# Side chains at the interface of a minibinder and a primase-related protein

The target is a DNA primase/nucleoside triphosphatase C-terminal domain-containing protein from Eubacteriales.

Target sequence: METVKRSSNNVIEFLQSEGYIRFKADSEASSKALYEAYQRWCEDNAQKPMSANRLSSELAQNESLYNVEATNNVYAAGKWVRGFIGVEVLSLLPY

Starting minibinder sequence: SPEARRLRAENADLIAQHQAVMSKQSALHREMRGVKFKIEDLEAAGEGDSPEARRLKALRKEMEAKKKEYVAQLEGLHRAMAEVRAQLRAL

Co-folded model of the target and the binder:
């Protein structure tokens, strides 16, 4: 499904947005950090957030499209947690 | 105004510093993951108390300390950026 999904799924719109995340080889982000970034994007864009599972599933089911790898080996808060290699959260302050 | 221009320049410098720390953190996490897998392999082979396993566990501790340094640097940059933005709003 090409560009039509954007109109009915704000997770895809978030993943295509700029300023909240960046897809970059060898970067990583926990599922929690990604969902928090998504919630910020939703707030800034007057969107109702979907579930964390919807966000994680979009990435995990489309690893080749986003060039990411689902893993339990993201390092966060002193331990290894679920998340993705190939994406990072941009810690930008809202303007 | 000249003050606004100075504050925007300072904010751009803070963003560049933040990007540099994020890059270092990414490199560190990649190294930590490699060390984690090497330790796991040694433990699965019954070599968890070997000199190599002990060396890797010591290295892991050093890397965890370095991670805490990067986290503190990022937190400091976030506070500085928030301060600059507040000053811009006050103009």
């Amino acid at each position: 499904m090409e560009t039509v999904k954007r109109s009915s799924n704000n997770v895809i719109e978030f993943l295509q947005s700029e300023g909240y995340i960046r897809f970059k080889a060898d970067s990583e982000a926990s599922s929690k950090a990604l969902y928090e970034a998504y919630q910020r994007w939703c707030e800034d864009n007057a969107q109702k957030p979907m579930s964390a599972n919807r966000l994680s599933s979009e990435l995990a089911q489309n690893e080749s499209l986003y060039n990411v790898e689902a893993t339990n080996n993201v390092y966060a808060a002193g331990k290894w947690v679920r998340g993705f290699i190939g994406v990072e959260v941009l810690s930008l302050l809202p303007y | 105004s000249p003050e606004a221009r100075r504050l925007r320049a300072e904010n751009a410098d803070l963003i560049a510093q933040h990007q540099a720390v994020m890059s270092k953190q990414s490199a560190l996490h990649r190294e930590m993951r490699g060390v984690k897998f090497k330790i796991e392999d040694l433990e699965a082979a019954g070599e968890g108390d070997s000199p190599e396993a002990r060396r890797l566990k010591a290295l892991r501790k050093e890397m965890e300390a370095k991670k805490k340094e990067y986290v503190a640097q990022l937190e400091g940059l976030h506070r500085a950026m928030a301060e600059v933005r507040a000053q811009l709003r006050a103009l």

All structures and effects described here are a structural model's predictions, plausible but untested by experiment.

## The target's tail and the surface around its D26 and Y75

What happens when R85K puts a lysine in place of an arginine on the binder's second helix? Predicted binding stays about the same. R85 rests against Y95, at the tip of the target's C-terminal tail, while the lysine lies against neighboring P94. One long, positive side chain seems to serve as well as the other, and the starting design remains the baseline for comparison.

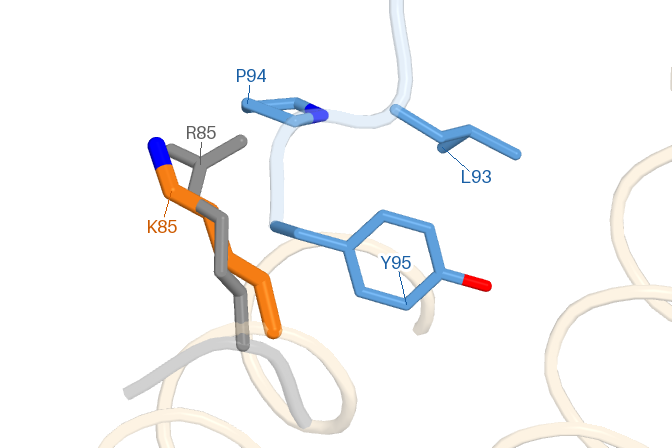
R85K near target L93, P94 and Y95, with the old side chain in gray, the new one in orange and the target's residues in blue. Each close-up shows one of several predicted models, with close polar atoms joined by dashes; only those that persist from model to model count as bonds in the text.

How does the binder fare with S26Y, which replaces a small side chain on the first helix with an aromatic one? Predicted affinity rises sharply. The serine only grazes target D26, S27 and E88. The tyrosine lies against all of them, reaches target E28 as well, and forms a hydrogen bond with E88. Its ring probably fills space that serine leaves empty, while its hydroxyl suits the acidic surroundings. This mutant becomes the baseline.

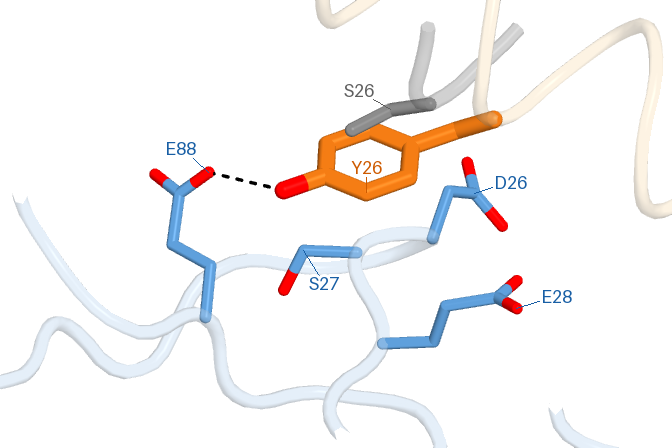
S26Y with target D26, S27, E28 and E88.

What does a charge reversal on the second helix, K67D, do? The modelled interaction gets stronger. Lysine and aspartate both sit against target Y75, so the contacts do not explain the gain. A change in the local balance of charge is one possibility. K67D joins S26Y in the baseline.

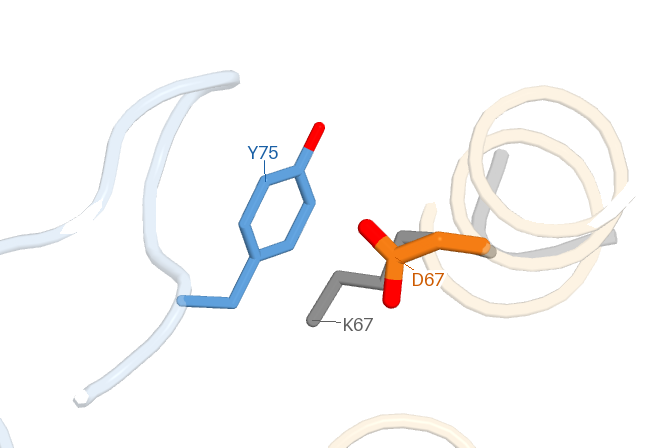
K67D beside target Y75.

And what of a charge reversal on the first helix, R30D? This mutation is predicted to be neutral. Binder R30 forms a salt bridge with target D26 in the starting design, but in the current baseline it only brushes that residue. The aspartate has no lasting contact with the target, so little appears to be lost or gained. R30 stays.

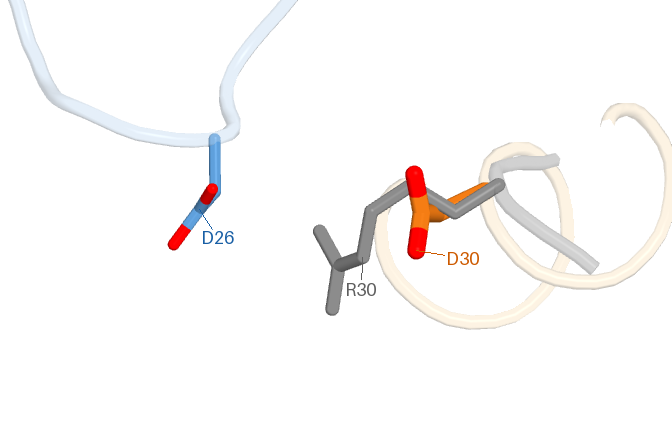
R30D beside target D26.

Does H78E, which places an acid on the second helix, make a difference? Predicted affinity hardly moves. The histidine's marginal contact with target S91 disappears, and the glutamate finds no steady partner. Elsewhere, binder R30 regains its salt bridge with target D26. These shifts bring no clear advantage, and the baseline keeps H78.

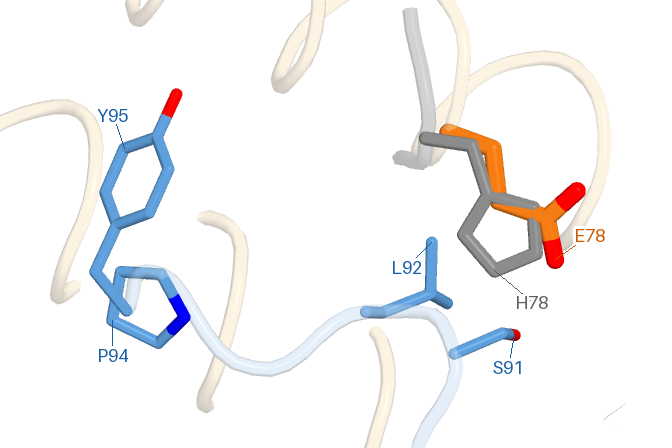
H78E with target S91, L92, P94 and Y95.

## Where the first helix meets the target's strands and loops

What follows from R33K, a first-helix mutation that preserves the positive charge? Predicted binding is weaker. R33 forms a salt bridge with target E28, donates a hydrogen bond to the backbone of target N73, and lies along N73 and W80. Lysine keeps the packing but makes neither polar interaction, and binder F37 also loses its contact with N73. Charge alone seems insufficient: arginine's longer reach and branched guanidinium group can engage separate partners at once.

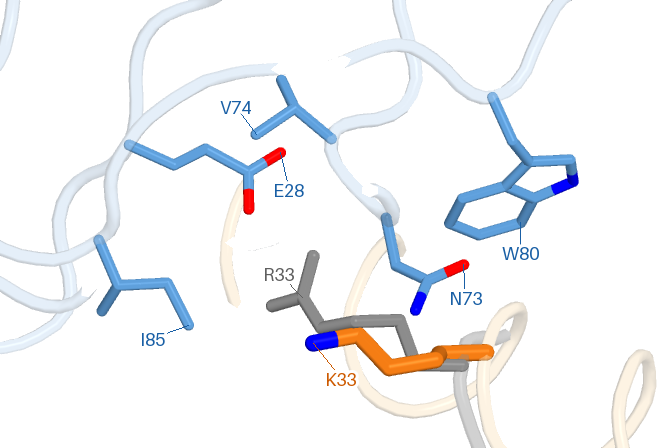
R33K among target E28, N73, V74, W80 and I85.

How does a compact, polar ring do at the same position, in R33H? Predicted affinity falls steeply. Histidine still touches target N73 and W80 and even hydrogen bonds to N73, but the salt bridge with target E28 is gone, as is the contact between binder F37 and N73. A short, mostly uncharged side chain apparently cannot replace arginine's link to the acid.

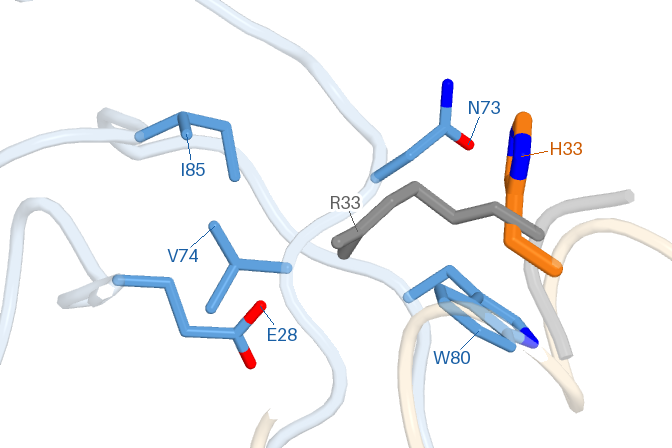
R33H among target E28, N73, V74, W80 and I85.

What if the ring is hydrophobic, as in R33F? The mutation is predicted to impair binding. Phenylalanine rests against target N73 and W80 without arginine's polar bonds, and the surrounding interface rearranges. Binder R30 takes over the salt bridge with target E28 and the bond to the N73 backbone, and binder M22 meets target E88. Meanwhile, binder Y26 loses its hydrogen bond to E88, binder K36 loses its bond to N73, and binder F37 no longer lies against N73. A neighbor can adopt R33's partners, it seems, without restoring the whole arrangement. The baseline retains R33.

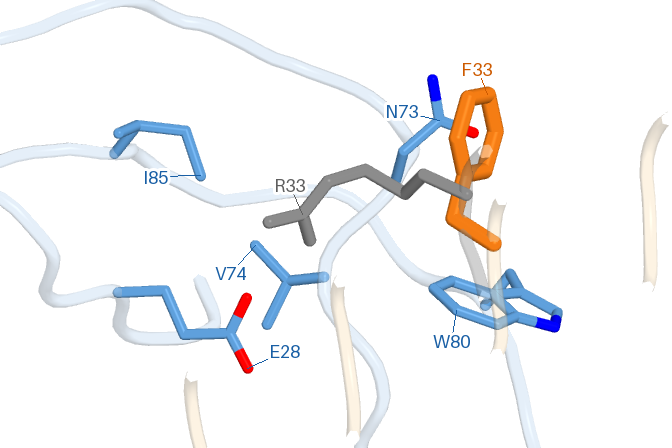
R33F among target E28, N73, V74, W80 and I85.

One helical turn away, what comes of R30H? The modelled interaction is essentially unchanged. The baseline arginine makes only glancing contact with target D26, and the histidine makes no stable contact at all. As with aspartate, there seems to be little to lose here, so nearby arginines can have very different roles. The mutation is not carried forward.

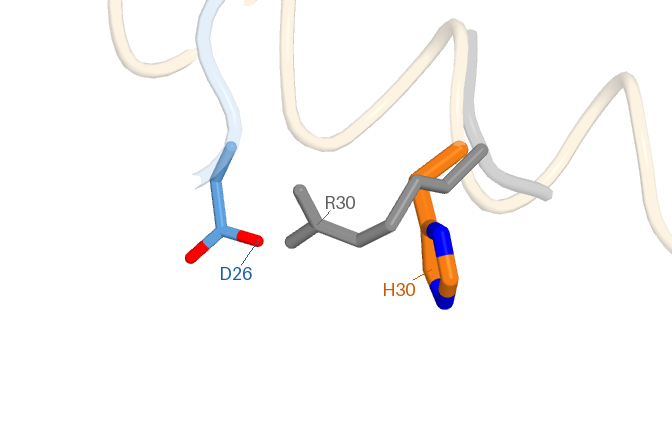
R30H beside target D26.

What is the effect of F37S, which trades a large ring on the first helix for a small polar group? Predicted binding holds about level. Serine gives up the contact with target N73, while binder R30 gains a salt bridge with target D26 and binder H78 settles against target L92. Either the ring contributes little or these gains offset its loss. The baseline keeps F37.

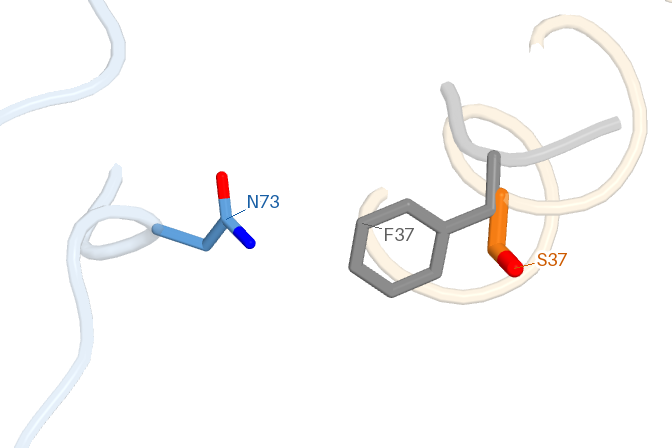
F37S beside target N73.

How does the design respond when Y26R puts a positive charge at binder position 26? The modelled interaction gets much weaker. Arginine does form a salt bridge with target E88, but it also comes close to the positive charge of target K24. The tyrosine's broad contact with target D26, S27, E28 and E88 is lost, and binder H29 loses both its hydrogen bond and its packing with E28. Together with the serine result, this suggests that the patch rewards a ring that covers it more than a simple opposite charge. Y26 is retained.

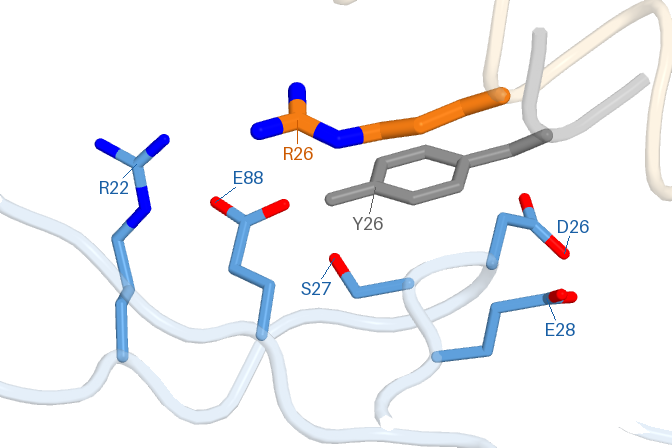
Y26R with target R22, D26, S27, E28 and E88.

Does it matter if the ring at binder position 37 becomes polar, through F37H? The change is predicted to be neutral. Histidine only skims target N73, where phenylalanine makes fuller contact, and the salt bridge between binder R30 and target D26 reappears. Since serine is tolerated too, this position seems undemanding. The baseline is unchanged.

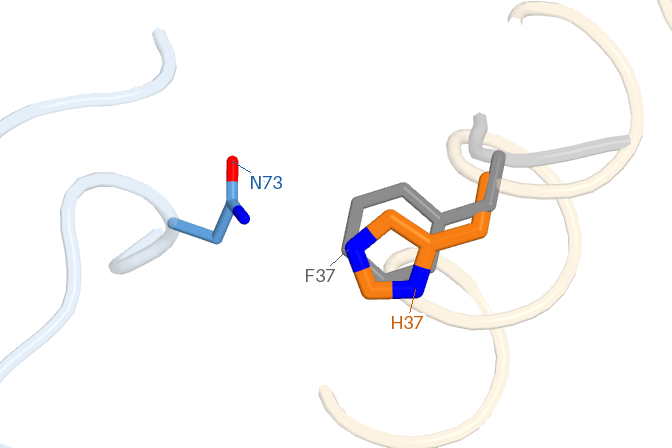
F37H beside target N73.

What about M32I, an exchange of one hydrophobic residue for another on the first helix? It is predicted to be strongly deleterious. Both side chains lie against target Y75 and W80, so the contacts alone do not account for the drop. Shape may matter: flexible, unbranched methionine can mold itself to aromatic rings, whereas isoleucine branches next to the backbone and has less reach. M32 stays.

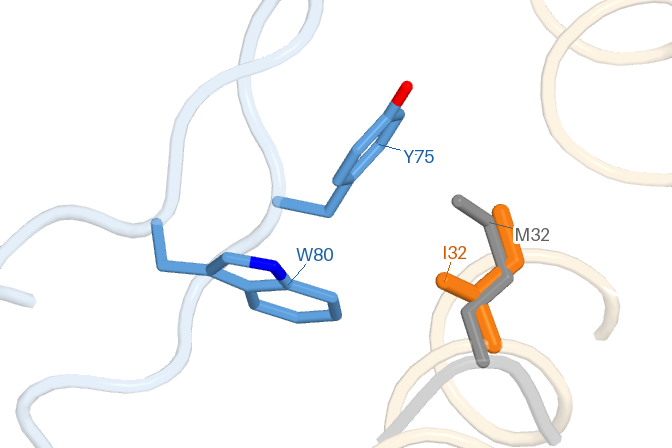
M32I with target Y75 and W80.

## The second helix along the target's tail, and the interface rim

What does M81H, a methionine-to-histidine mutation on the second helix, bring? Predicted affinity rises. Methionine contacts target L93, whereas histidine sits against both L92 and L93 and hydrogen bonds to the L93 backbone. The first helix joins in as well: binder N11 bonds to the backbone of L93, and binder I15 meets target L92 and P94. Loops often leave backbone groups free to pair, and histidine may use one to hold the tail where both helices can reach it. M81H enters the baseline alongside S26Y/K67D.

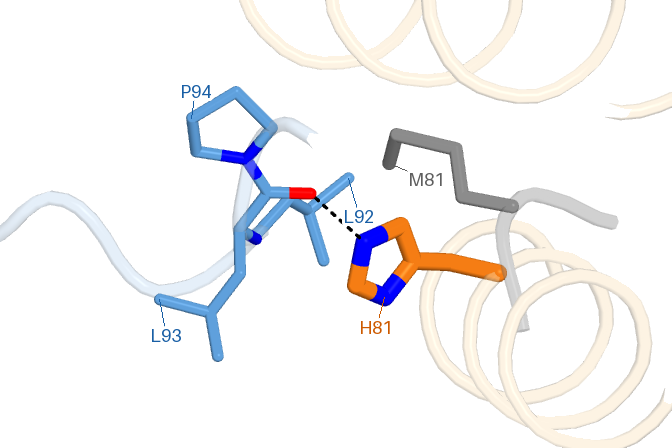
M81H with target L92, L93 and P94.

On this baseline, what happens when R85M removes a charge from the second helix? There is no appreciable change in predicted binding. R85 now lies against target L93 and hydrogen bonds to the backbone of P94, while methionine contacts target Y95 instead. Farther off, binder R33 gains contact with target I85, and binder Y26 loses its packing against target E88. As with lysine, the tail seems to offer alternative resting places of similar value. R85 is kept.

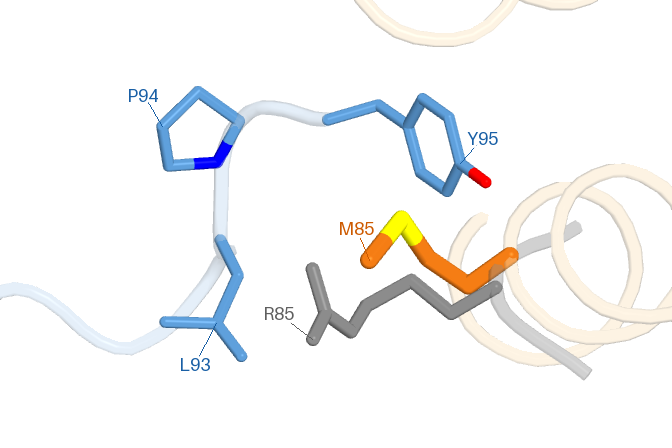
R85M near target L93, P94 and Y95.

Back on the first helix, how does R30K compare? Predicted affinity is about the same. In this baseline R30 forms a salt bridge with target D26, and lysine preserves it. None of the replacements tried at this position shifts the prediction much, which suggests a peripheral role. The baseline keeps the arginine.

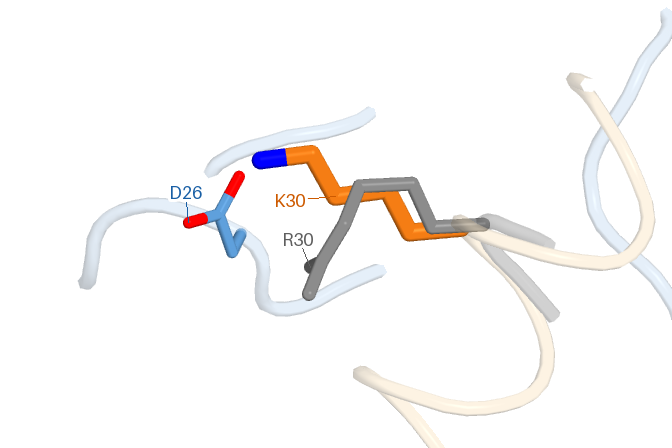
R30K beside target D26.

Near the binder's C terminus, what does R89V do? The modelled interaction is neither clearly stronger nor weaker. Arginine and valine each make only faint contact with target Y95, so this position probably lies at the margin of the interface. The hydrogen bond from binder N11 to the target's L93 backbone is lost without evident cost. The mutation is not adopted.

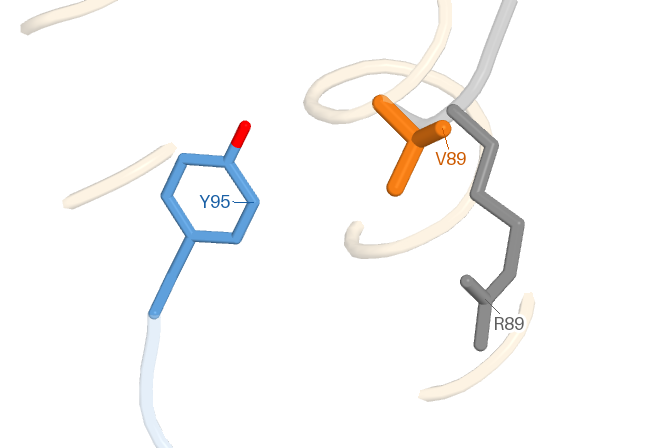
R89V beside target Y95.

How does H78E behave with histidine now at binder position 81? It is again predicted to be neutral. This time H78 has more to give up, since it hydrogen bonds to target S91 and lies against S91 and L92. Glutamate retains only the L92 contact, which suggests that the interaction with S91 adds little. H78 remains.

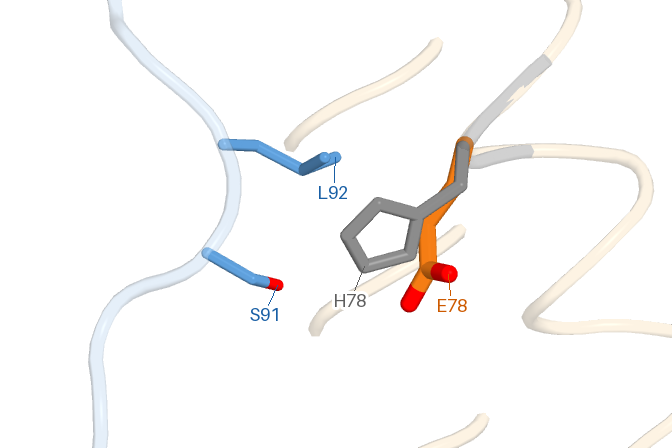
H78E with target S91 and L92.

What results from L88V, which shortens a hydrophobic side chain on the second helix? Predicted binding is much as before. Valine, like leucine, rests against target Y95, although binder I15 loses its packing with target P94 and binder Y26 with target E88. A branch next to the backbone is tolerated here, unlike at binder position 32, perhaps because the tip of the tail can adjust. The baseline keeps L88.

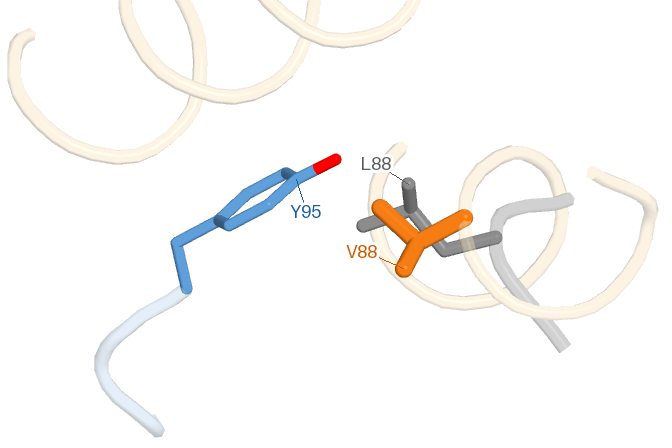
L88V beside target Y95.

## The interface as a whole

The best design in the series is S26Y/K67D/M81H. Its predicted binding is far stronger than that of the starting design, and its interface is modelled with confidence.

Final minibinder sequence: SPEARRLRAENADLIAQHQAVMSKQYALHREMRGVKFKIEDLEAAGEGDSPEARRLKALRKEMEAKDKEYVAQLEGLHRAHAEVRAQLRAL

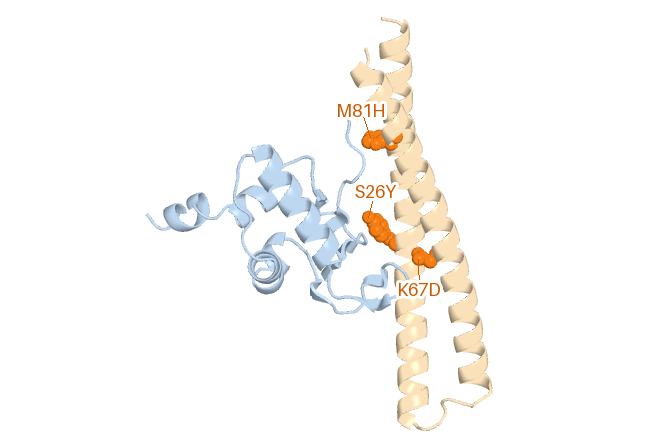
The final complex, with the target in pale blue, the binder in pale orange and the side chains of S26Y/K67D/M81H as orange spheres.

What, then, does this target want from a binder? On the first helix, the predictions favor tyrosine at position 26 to cover target D26, S27 and E28 and hydrogen bond to E88. They favor methionine at 32 against target Y75 and W80, and arginine at 33 to link target E28 with the N73 backbone. On the second helix, they favor histidine at 81, which engages both the leucines and the backbone of the target's tail, and aspartate over lysine at 67, for reasons the contacts leave open.

Binder positions 30, 37, 78, 85, 88 and 89 tolerate the replacements tried, even where a modelled contact disappears. The choices to avoid, according to the predictions, are serine or arginine at 26, isoleucine at 32, and lysine, histidine or phenylalanine at 33. At these positions a suitable charge or hydrophobicity does not appear to be enough, and the side chain also needs the reach and shape to fit its partners.